Sequence variants of a minibinder against a UPF0102 protein

The target is UPF0102 protein SAMN05444339_102388, from Rhodobacterales.

Target sequence: MQDGVRQRTNHYAGLAAEDIVARSYVARGCTEAARRWRGRGGEIDLILRDGIDVIFVEVKKSRTHAQAAQRVTRRQMDRICAAATEFVGTEPRGSLTPMRFDVATVDAAGQVRVIANAFGGW

Starting binder sequence: SDELREAIALLRLLIVLYKMAIDIDRGIRALHVRLARSFPKGSEGWRIAKSNIRSLSARIEDTKRKIEKRKRQLKEGLEEQARE

The predicted pose of the binder on its target:
């Protein structure tokens, strides 16, 4: 009985960073389009809509924001960008869909920073 | 201090990330340039593509300004570190 509760708790604790980030975007007026969306080019952690704009978010969790940011690589961003291009093909405006790419870092305390675009700031 | 070292490390990484973001935005803008050419001038598709190009160009310039701000902060942090 208790082992099942612990295993479910550990599983959901591992998903908390994506949920914290998603909630921060929704609080700013976005709607969630997808999580862990897989395309031929790669997987996208979180996809939000802000009106007709589509926001692709890579979520990095570590003890500190600097440690989380260190895990972002050019190759990973290129793969995510390719997958993002694939995703917008199903949007009403197709390839004309305005899009942007955000990196969100989450520290051990659950604090979110948005790096690389629109919500940015230190 | 450890806080100062962490701040310096994050500033260096943020500059790298902003440069990558500019490269990505340039790629997306190039796509919209090609799309604009595929539509009749003045058509809805053409207007949307042109609007996207303008927005991406402004975003690229804003990101360049963020890079310059972070470079200044990094210089200040390195000078402070040298005094420790």
């Amino acid at each position: 009985m208790q082992d099942g509760v612990r295993q479910r708790t550990n599983h959901y604790a591992g998903l908390a960073a994506e949920d914290i980030v998603a909630r921060s975007y929704v609080a700013r007026g976005c709607t969630e389009a997808a999580r862990r969306w897989r395309g031929r080019g790669g997987e996208i952690d979180l996809i939000l809509r802000d009106g007709i704009d589509v926001i692709f978010v890579e979520v990095k969790k570590s003890r500190t924001h600097a440690q989380a940011a260190q895990r972002v690589t050019r190759r990973q961003m290129d793969r995510i960008c390719a997958a993002a291009t694939e995703f917008v093909g199903t949007e009403p405006r197709g390839s004309l869909t305005p899009m942007r790419f955000d990196v969100a870092t989450v520290d051990a305390a659950g604090q979110v920073r948005v790096i690389a675009n629109a919500f940015g700031g230190w | 201090s450890d806080e100062l070292r962490e701040a310096i490390a994050l500033l260096r990484l943020l500059i790298v990330l902003y440069k990558m973001a500019i490269d990505i935005d340039r790629g997306i803008r190039a796509l919209h340039v090609r799309l604009a050419r595929s539509f009749p001038k003045g058509s809805e598709g053409w207007r949307i593509a042109k609007s996207n190009i303008r927005s991406l160009s402004a975003r690229i310039e804003d990101t360049k300004r963020k890079i310059e701000k972070r470079k200044r902060q990094l210089k200040e942090g390195l000078e402070e570190q040298a005094r420790e």

All structures and effects on binding described here come from calculation, not experiment.

1. Leu14Glu, in the starting binder's first helix, is predicted to improve binding greatly. Leucine lies against target Ile115 and Trp122, whereas glutamate keeps the Ile115 contact and forms a salt bridge with target Arg113. Its methylene groups probably suit the nonpolar surface while its carboxylate complements the neighboring positive charge. Elsewhere, binder Glu6, Leu10 and Ile48 gain contacts with target Thr64, Arg113 and Arg93, respectively. This design becomes the current lead.

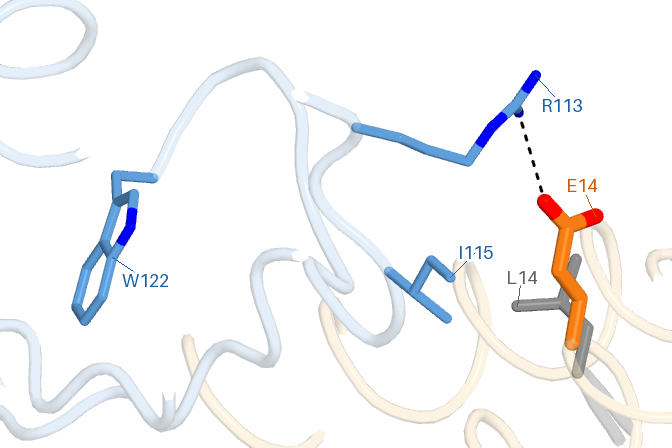
Leu14Glu, with the old side chain in gray, the new one in orange, and target Arg113, Ile115 and Trp122 in blue. Here and below, any dashes link polar atoms that lie close in one sampled model; the text goes by what most predictions agree on, which may be fewer bonds.

2. Glu14Asp with Leu35Ile is strongly disfavored by the calculation relative to the current lead. No reliable binding arrangement emerges, so any explanation is tentative. The shorter aspartate may struggle to reach target Arg113, and the β-branched isoleucine may fit poorly where leucine meets target Ser95 and Leu96. Neither mutation is kept.

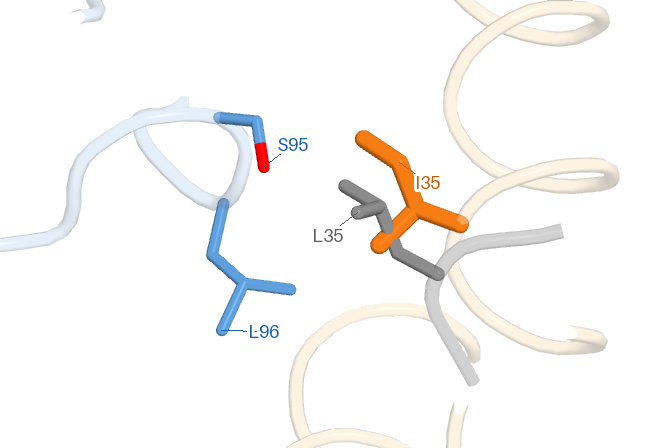
Leu35Ile beside target Ser95 and Leu96.

3. Together, Ile24Pro and His32Asn in the first helix are expected to reduce affinity sharply. Proline gives up isoleucine's contacts with target Met77 and Phe101, and asparagine only grazes target Leu96, against which histidine rests. The binder shifts, and its Asp23 loses a salt bridge to target Arg74. Proline lacks a backbone NH and may distort the helix, although the pair's effects cannot be separated. The current lead stands.

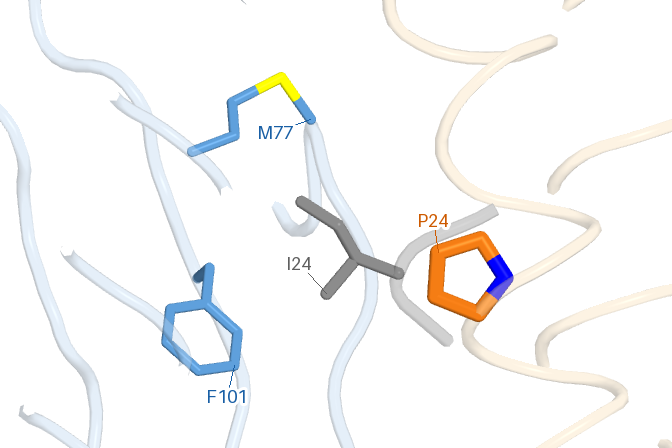
Ile24Pro with target Met77 and Phe101.

4. In the second helix, Arg59Tyr with Lys66Thr is predicted to impair binding. Arginine hydrogen-bonds to the backbone of target Met99 and touches Arg100 and Trp122; tyrosine bonds to the backbone of target Asn117 instead. Threonine loses lysine's faint contact with that asparagine. The first helix gains contacts with target Phe119 but loses others with Ile115 and Ala116, apparently a poor exchange. Both mutations are dropped.

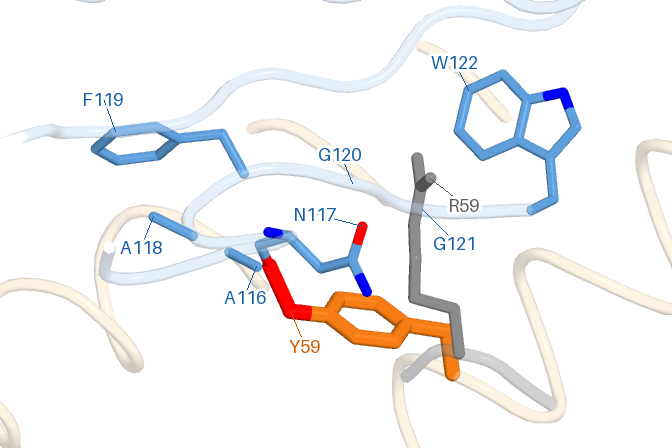
Arg59Tyr alongside the target segment from Ala116 to Trp122.

5. Leu17Ile is predicted to be about neutral. Either side chain reaches from the first helix to target Val72 and Ile115, suggesting that this hydrophobic patch accepts both isomers. The current lead still carries Leu14Glu alone.

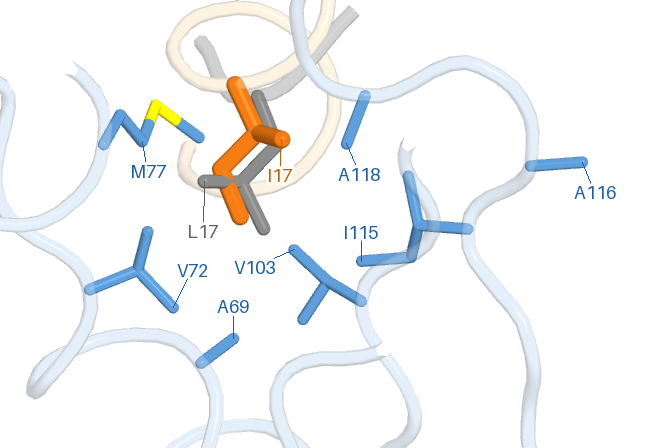
Leu17Ile among target residues including Ala69, Val72, Val103 and Ile115.

6. Combining Leu17Ile with Gly45Asn is expected to enhance affinity substantially. Binder Ile17 now touches target Ala69 as well as Val72 and Ile115. In the second helix, asparagine settles against target Leu96, which glycine scarcely reaches. Because Leu17Ile alone is about neutral, the gain probably comes from adding a side chain at position 45, perhaps in cooperation with Ile17. Both mutations join Leu14Glu in the current lead.

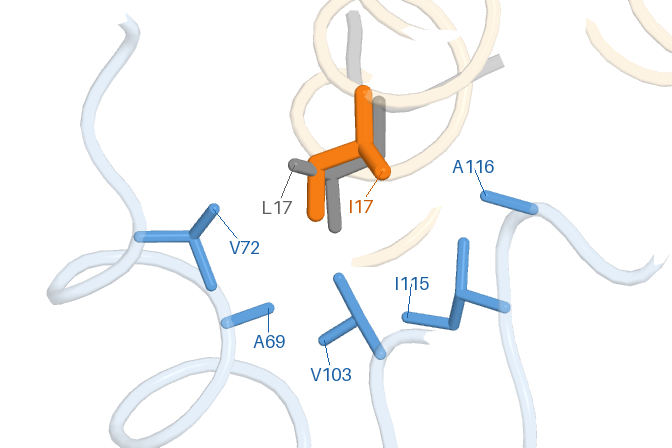
Leu17Ile with target Ala69, Val72, Val103, Ile115 and Ala116.

7. The Leu10Ile design is predicted to bind worse than the current lead. Near the start of the first helix, leucine spans target His65, Ala66 and Arg113, but isoleucine reaches only Ala66. Branching closer to the backbone seems to put the same nonpolar bulk in a less useful place, and leucine is retained.

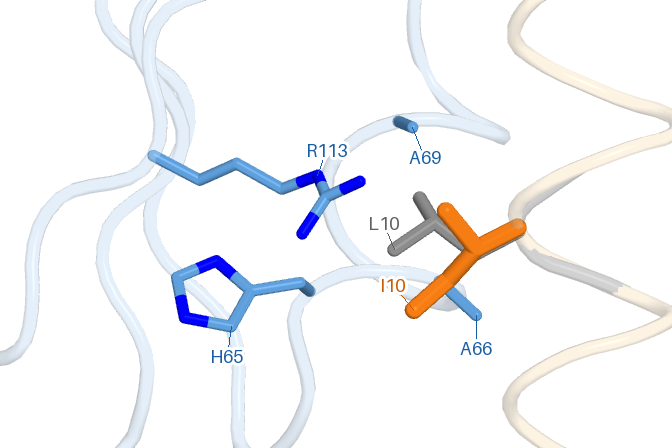
Leu10Ile near target His65, Ala66, Ala69 and Arg113.

8. Ile24Ser is predicted to be highly deleterious. Isoleucine nestles against target Met77 and Phe101, while serine makes only a glancing contact with target Cys81. A small polar side chain probably leaves this hydrophobic surface poorly covered, even though binder Met20 now meets Met77. Binder Leu10 also loses touch with target His65. Isoleucine stays.

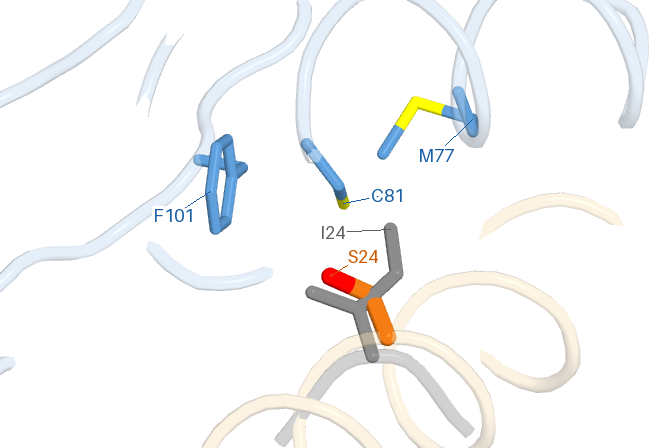
Ile24Ser facing target Met77, Cys81 and Phe101.

9. Glu14Lys and Asp23Asn together are predicted to impair binding severely. Lysine lies against target Trp122 in place of Arg113 and Ile115, and asparagine hardly reaches target Arg74, so each position gives up its salt bridge. Binder Glu6 also loses contacts with target Thr64 and Ala66. Poorer charge complementarity with the target's arginines is a likely cause, though each mutation's share is unknown. The acidic residues are kept.

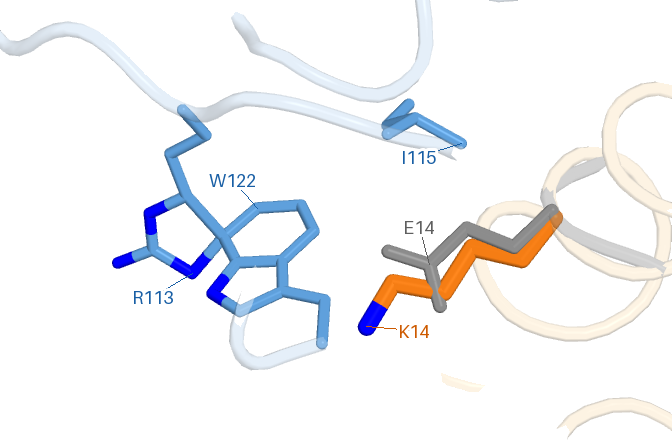
Glu14Lys with target Arg113, Ile115 and Trp122.

10. A design carrying Glu6Arg and Tyr18Trp, both in the first helix, is predicted to bind much worse. Glutamate hydrogen-bonds to target Thr64 and the backbone of Ala66, whereas arginine merely brushes Ala66. Tryptophan preserves tyrosine's contacts with target Ile115 and Ala116 and adds a hydrogen bond to the Ile115 backbone. The visible loss is thus at position 6, where a donor replaces an acceptor, but the bulkier ring may also carry a cost. Neither is adopted.

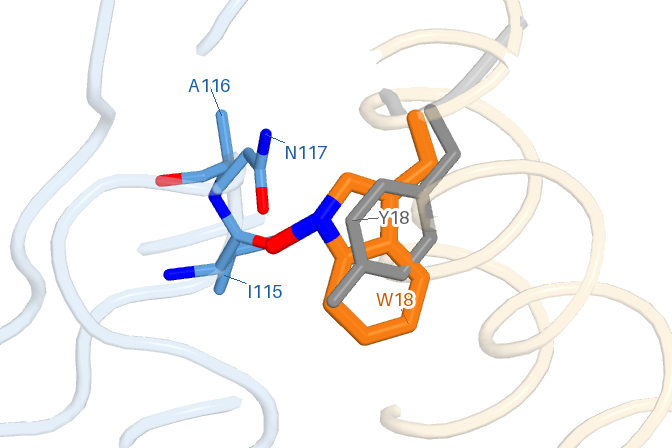
Tyr18Trp beside target Ile115, Ala116 and Asn117.

11. Tyr18Phe with Asn52Met is disfavored by the calculation. Without the hydroxyl, the ring at position 18 keeps target Ala116 but loses Ile115. In the second helix, methionine touches target Pro98 but does not reproduce asparagine's hydrogen bond to the backbone of target Leu96. Binder His32 and Ile48 also lose contacts with that loop. Either missing polar group could matter, and the current lead is unchanged.

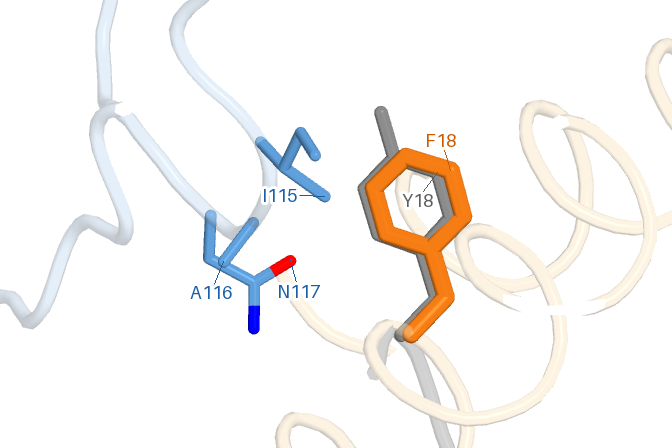
Tyr18Phe with target Ile115, Ala116 and Asn117.

12. Glu14Met paired with Ile24Glu is expected to reduce affinity greatly. The binder cannot be placed with confidence, leaving only the old contacts to reason from. Methionine cannot form a salt bridge with target Arg113, and glutamate would bring a charge to the nonpolar surface of target Met77 and Phe101. The pair is discarded.

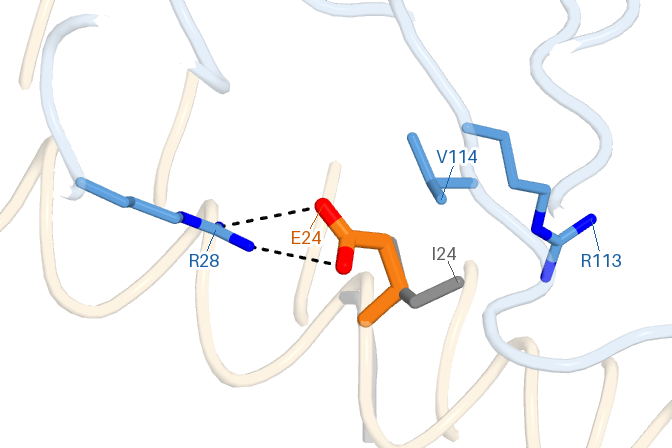
Ile24Glu, with the previous binder superimposed on the new pose, and target Arg28, Arg113 and Val114.

13. Lys66Ser, in the second helix, is predicted to be strongly deleterious. Lysine only skims target Ala118 and serine has no persistent partner, so the local contacts do not explain so large an effect. It may be indirect: binder Tyr18 parts from target Ala116, binder Ile24 from target Phe101, and binder Arg59 from the backbone of target Met99. Lysine remains.

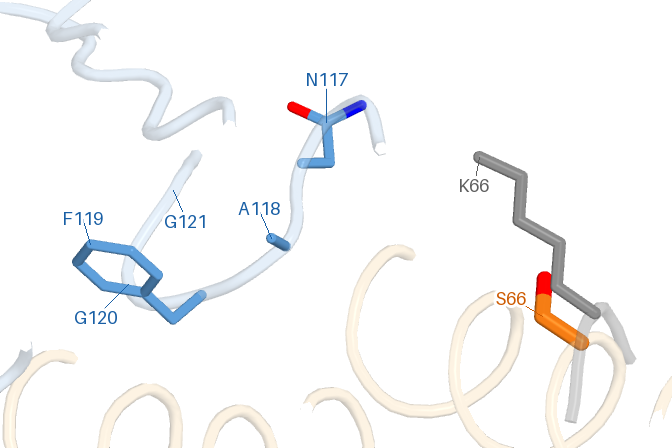
Lys66Ser and the target segment from Asn117 to Gly121.

14. Ile48Val is expected to leave affinity essentially unchanged. The shorter second-helix side chain loses target Arg93 but still meets Leu96, which suggests that the Arg93 contact contributes little. The current lead keeps isoleucine.

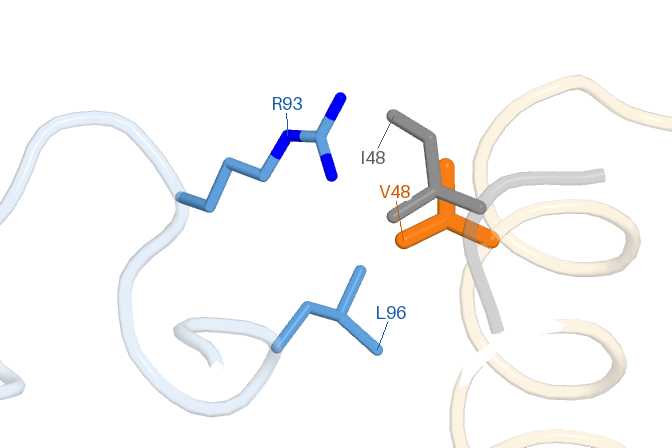
Ile48Val next to target Arg93 and Leu96.

15. With Glu14Trp and Asn52Leu, the design is predicted to bind far worse. Tryptophan retains target Ile115 without the salt bridge to Arg113, and leucine rests on target Leu96 and Pro98 without asparagine's backbone hydrogen bond. Binder Tyr18, His32 and Ile48 lose contacts too. Nonpolar bulk appears to be a poor substitute for these polar interactions taken together, and neither mutation is carried forward.

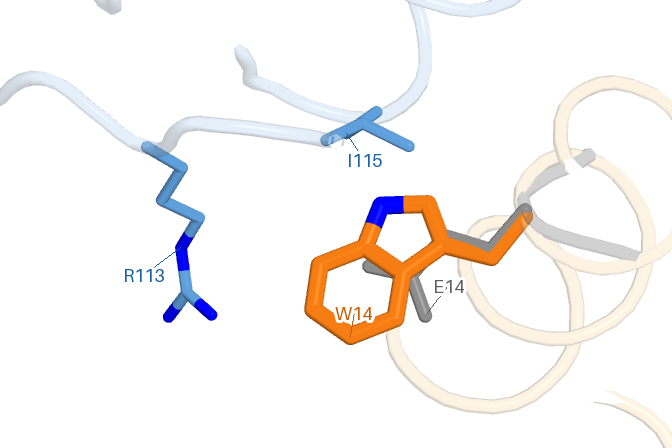
Glu14Trp beside target Arg113 and Ile115.

16. The combination of Leu35Gly and Asn52Ile is heavily disfavored by the calculation. Glycine removes the side chain that covers target Ser95 and Leu96, and may also loosen the first helix. Isoleucine touches Leu96, but its side chain cannot hydrogen-bond to that residue's backbone. The binder moves, and its distant Glu6 and Tyr18 lose contacts, perhaps because this target loop helps set its orientation. The current lead is retained.

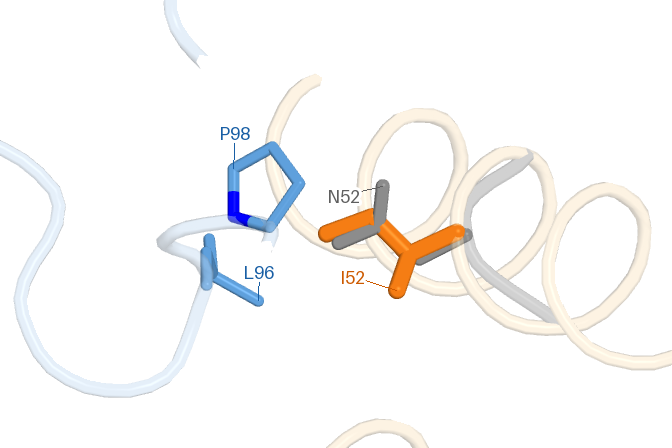
Asn52Ile with target Leu96 and Pro98.

17. Glu6His is predicted to impair binding. Histidine still touches target Thr64 and bonds to the backbone of Ala66, but the hydrogen bond to Thr64 disappears, as does the contact between binder Ile28 and target Met99. A carboxylate is probably better able than an imidazole to engage Thr64 and Ala66 at once. Glutamate is kept.

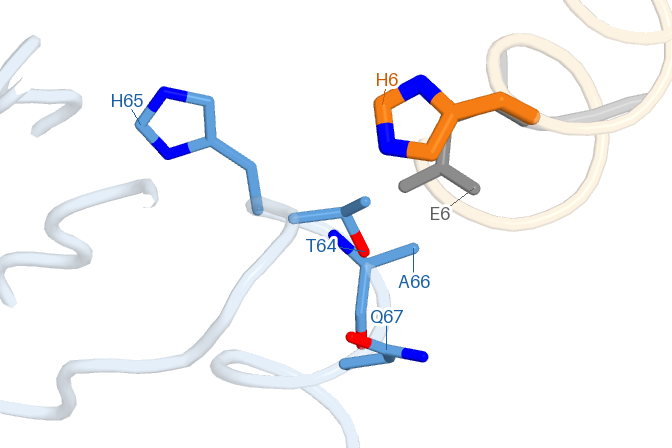
Glu6His near target Thr64, His65, Ala66 and Gln67.

18. Leu10Phe together with Tyr18Trp is expected to reduce affinity. Phenylalanine keeps leucine's partners and adds target Ala69 and Ile115. Tryptophan stays against Ile115 and trades tyrosine's packing with target Ala116 for a hydrogen bond to its backbone. However, binder Glu14 loses its salt bridge to target Arg113, possibly because the larger rings crowd it from either side. Neither mutation is taken up.

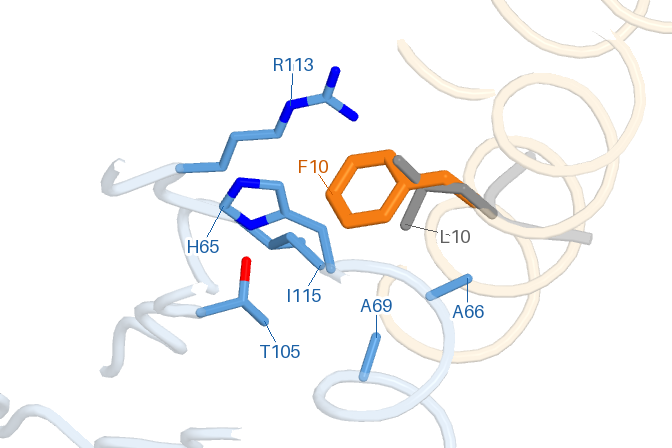
Leu10Phe among target His65, Ala66, Ala69, Thr105, Arg113 and Ile115.

The best of the series is design 6, which carries Leu14Glu, Leu17Ile and Gly45Asn. It is predicted to bind far better than the starting binder, and its interface is modelled with confidence.

Final binder sequence: SDELREAIALLRLEIVIYKMAIDIDRGIRALHVRLARSFPKGSENWRIAKSNIRSLSARIEDTKRKIEKRKRQLKEGLEEQARE

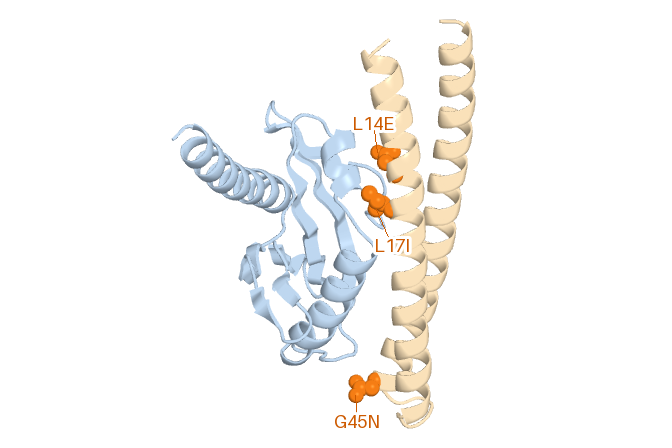
The final complex, with the target in pale blue, the binder in pale orange, and the side chains from Leu14Glu, Leu17Ile and Gly45Asn as orange spheres.

Against this target, the predictions favor a first helix that combines well-placed acids with hydrophobic side chains of moderate size. Binder Glu14 and Asp23 pair with target Arg113 and Arg74, and binder Glu6 hydrogen-bonds to target Thr64 and Ala66; single mutations support the glutamates at both 6 and 14. Among the nonpolar positions, 10 prefers leucine to isoleucine, 17 appears to accept either, and 24 does best with isoleucine against target Met77 and Phe101.

The predictions also favor surrounding target Leu96, using binder His32, Leu35, Phe39, Asn45 and either isoleucine or valine at 48. Binder Asn52 and Arg59 supply hydrogen bonds to the target backbone, and binder Tyr18 covers target Ile115 and Ala116, although these positions are varied only in paired mutations. Binder Lys66 is worth preserving despite its slight direct contact.

The changes to avoid, by these calculations, are removing or reversing the interface's negative charges, putting a polar residue or proline at 24, and exchanging the amide at 52 for a nonpolar group. Larger aromatic residues at 10, 14 and 18 are also disfavored in the combinations tried, even where they add contacts.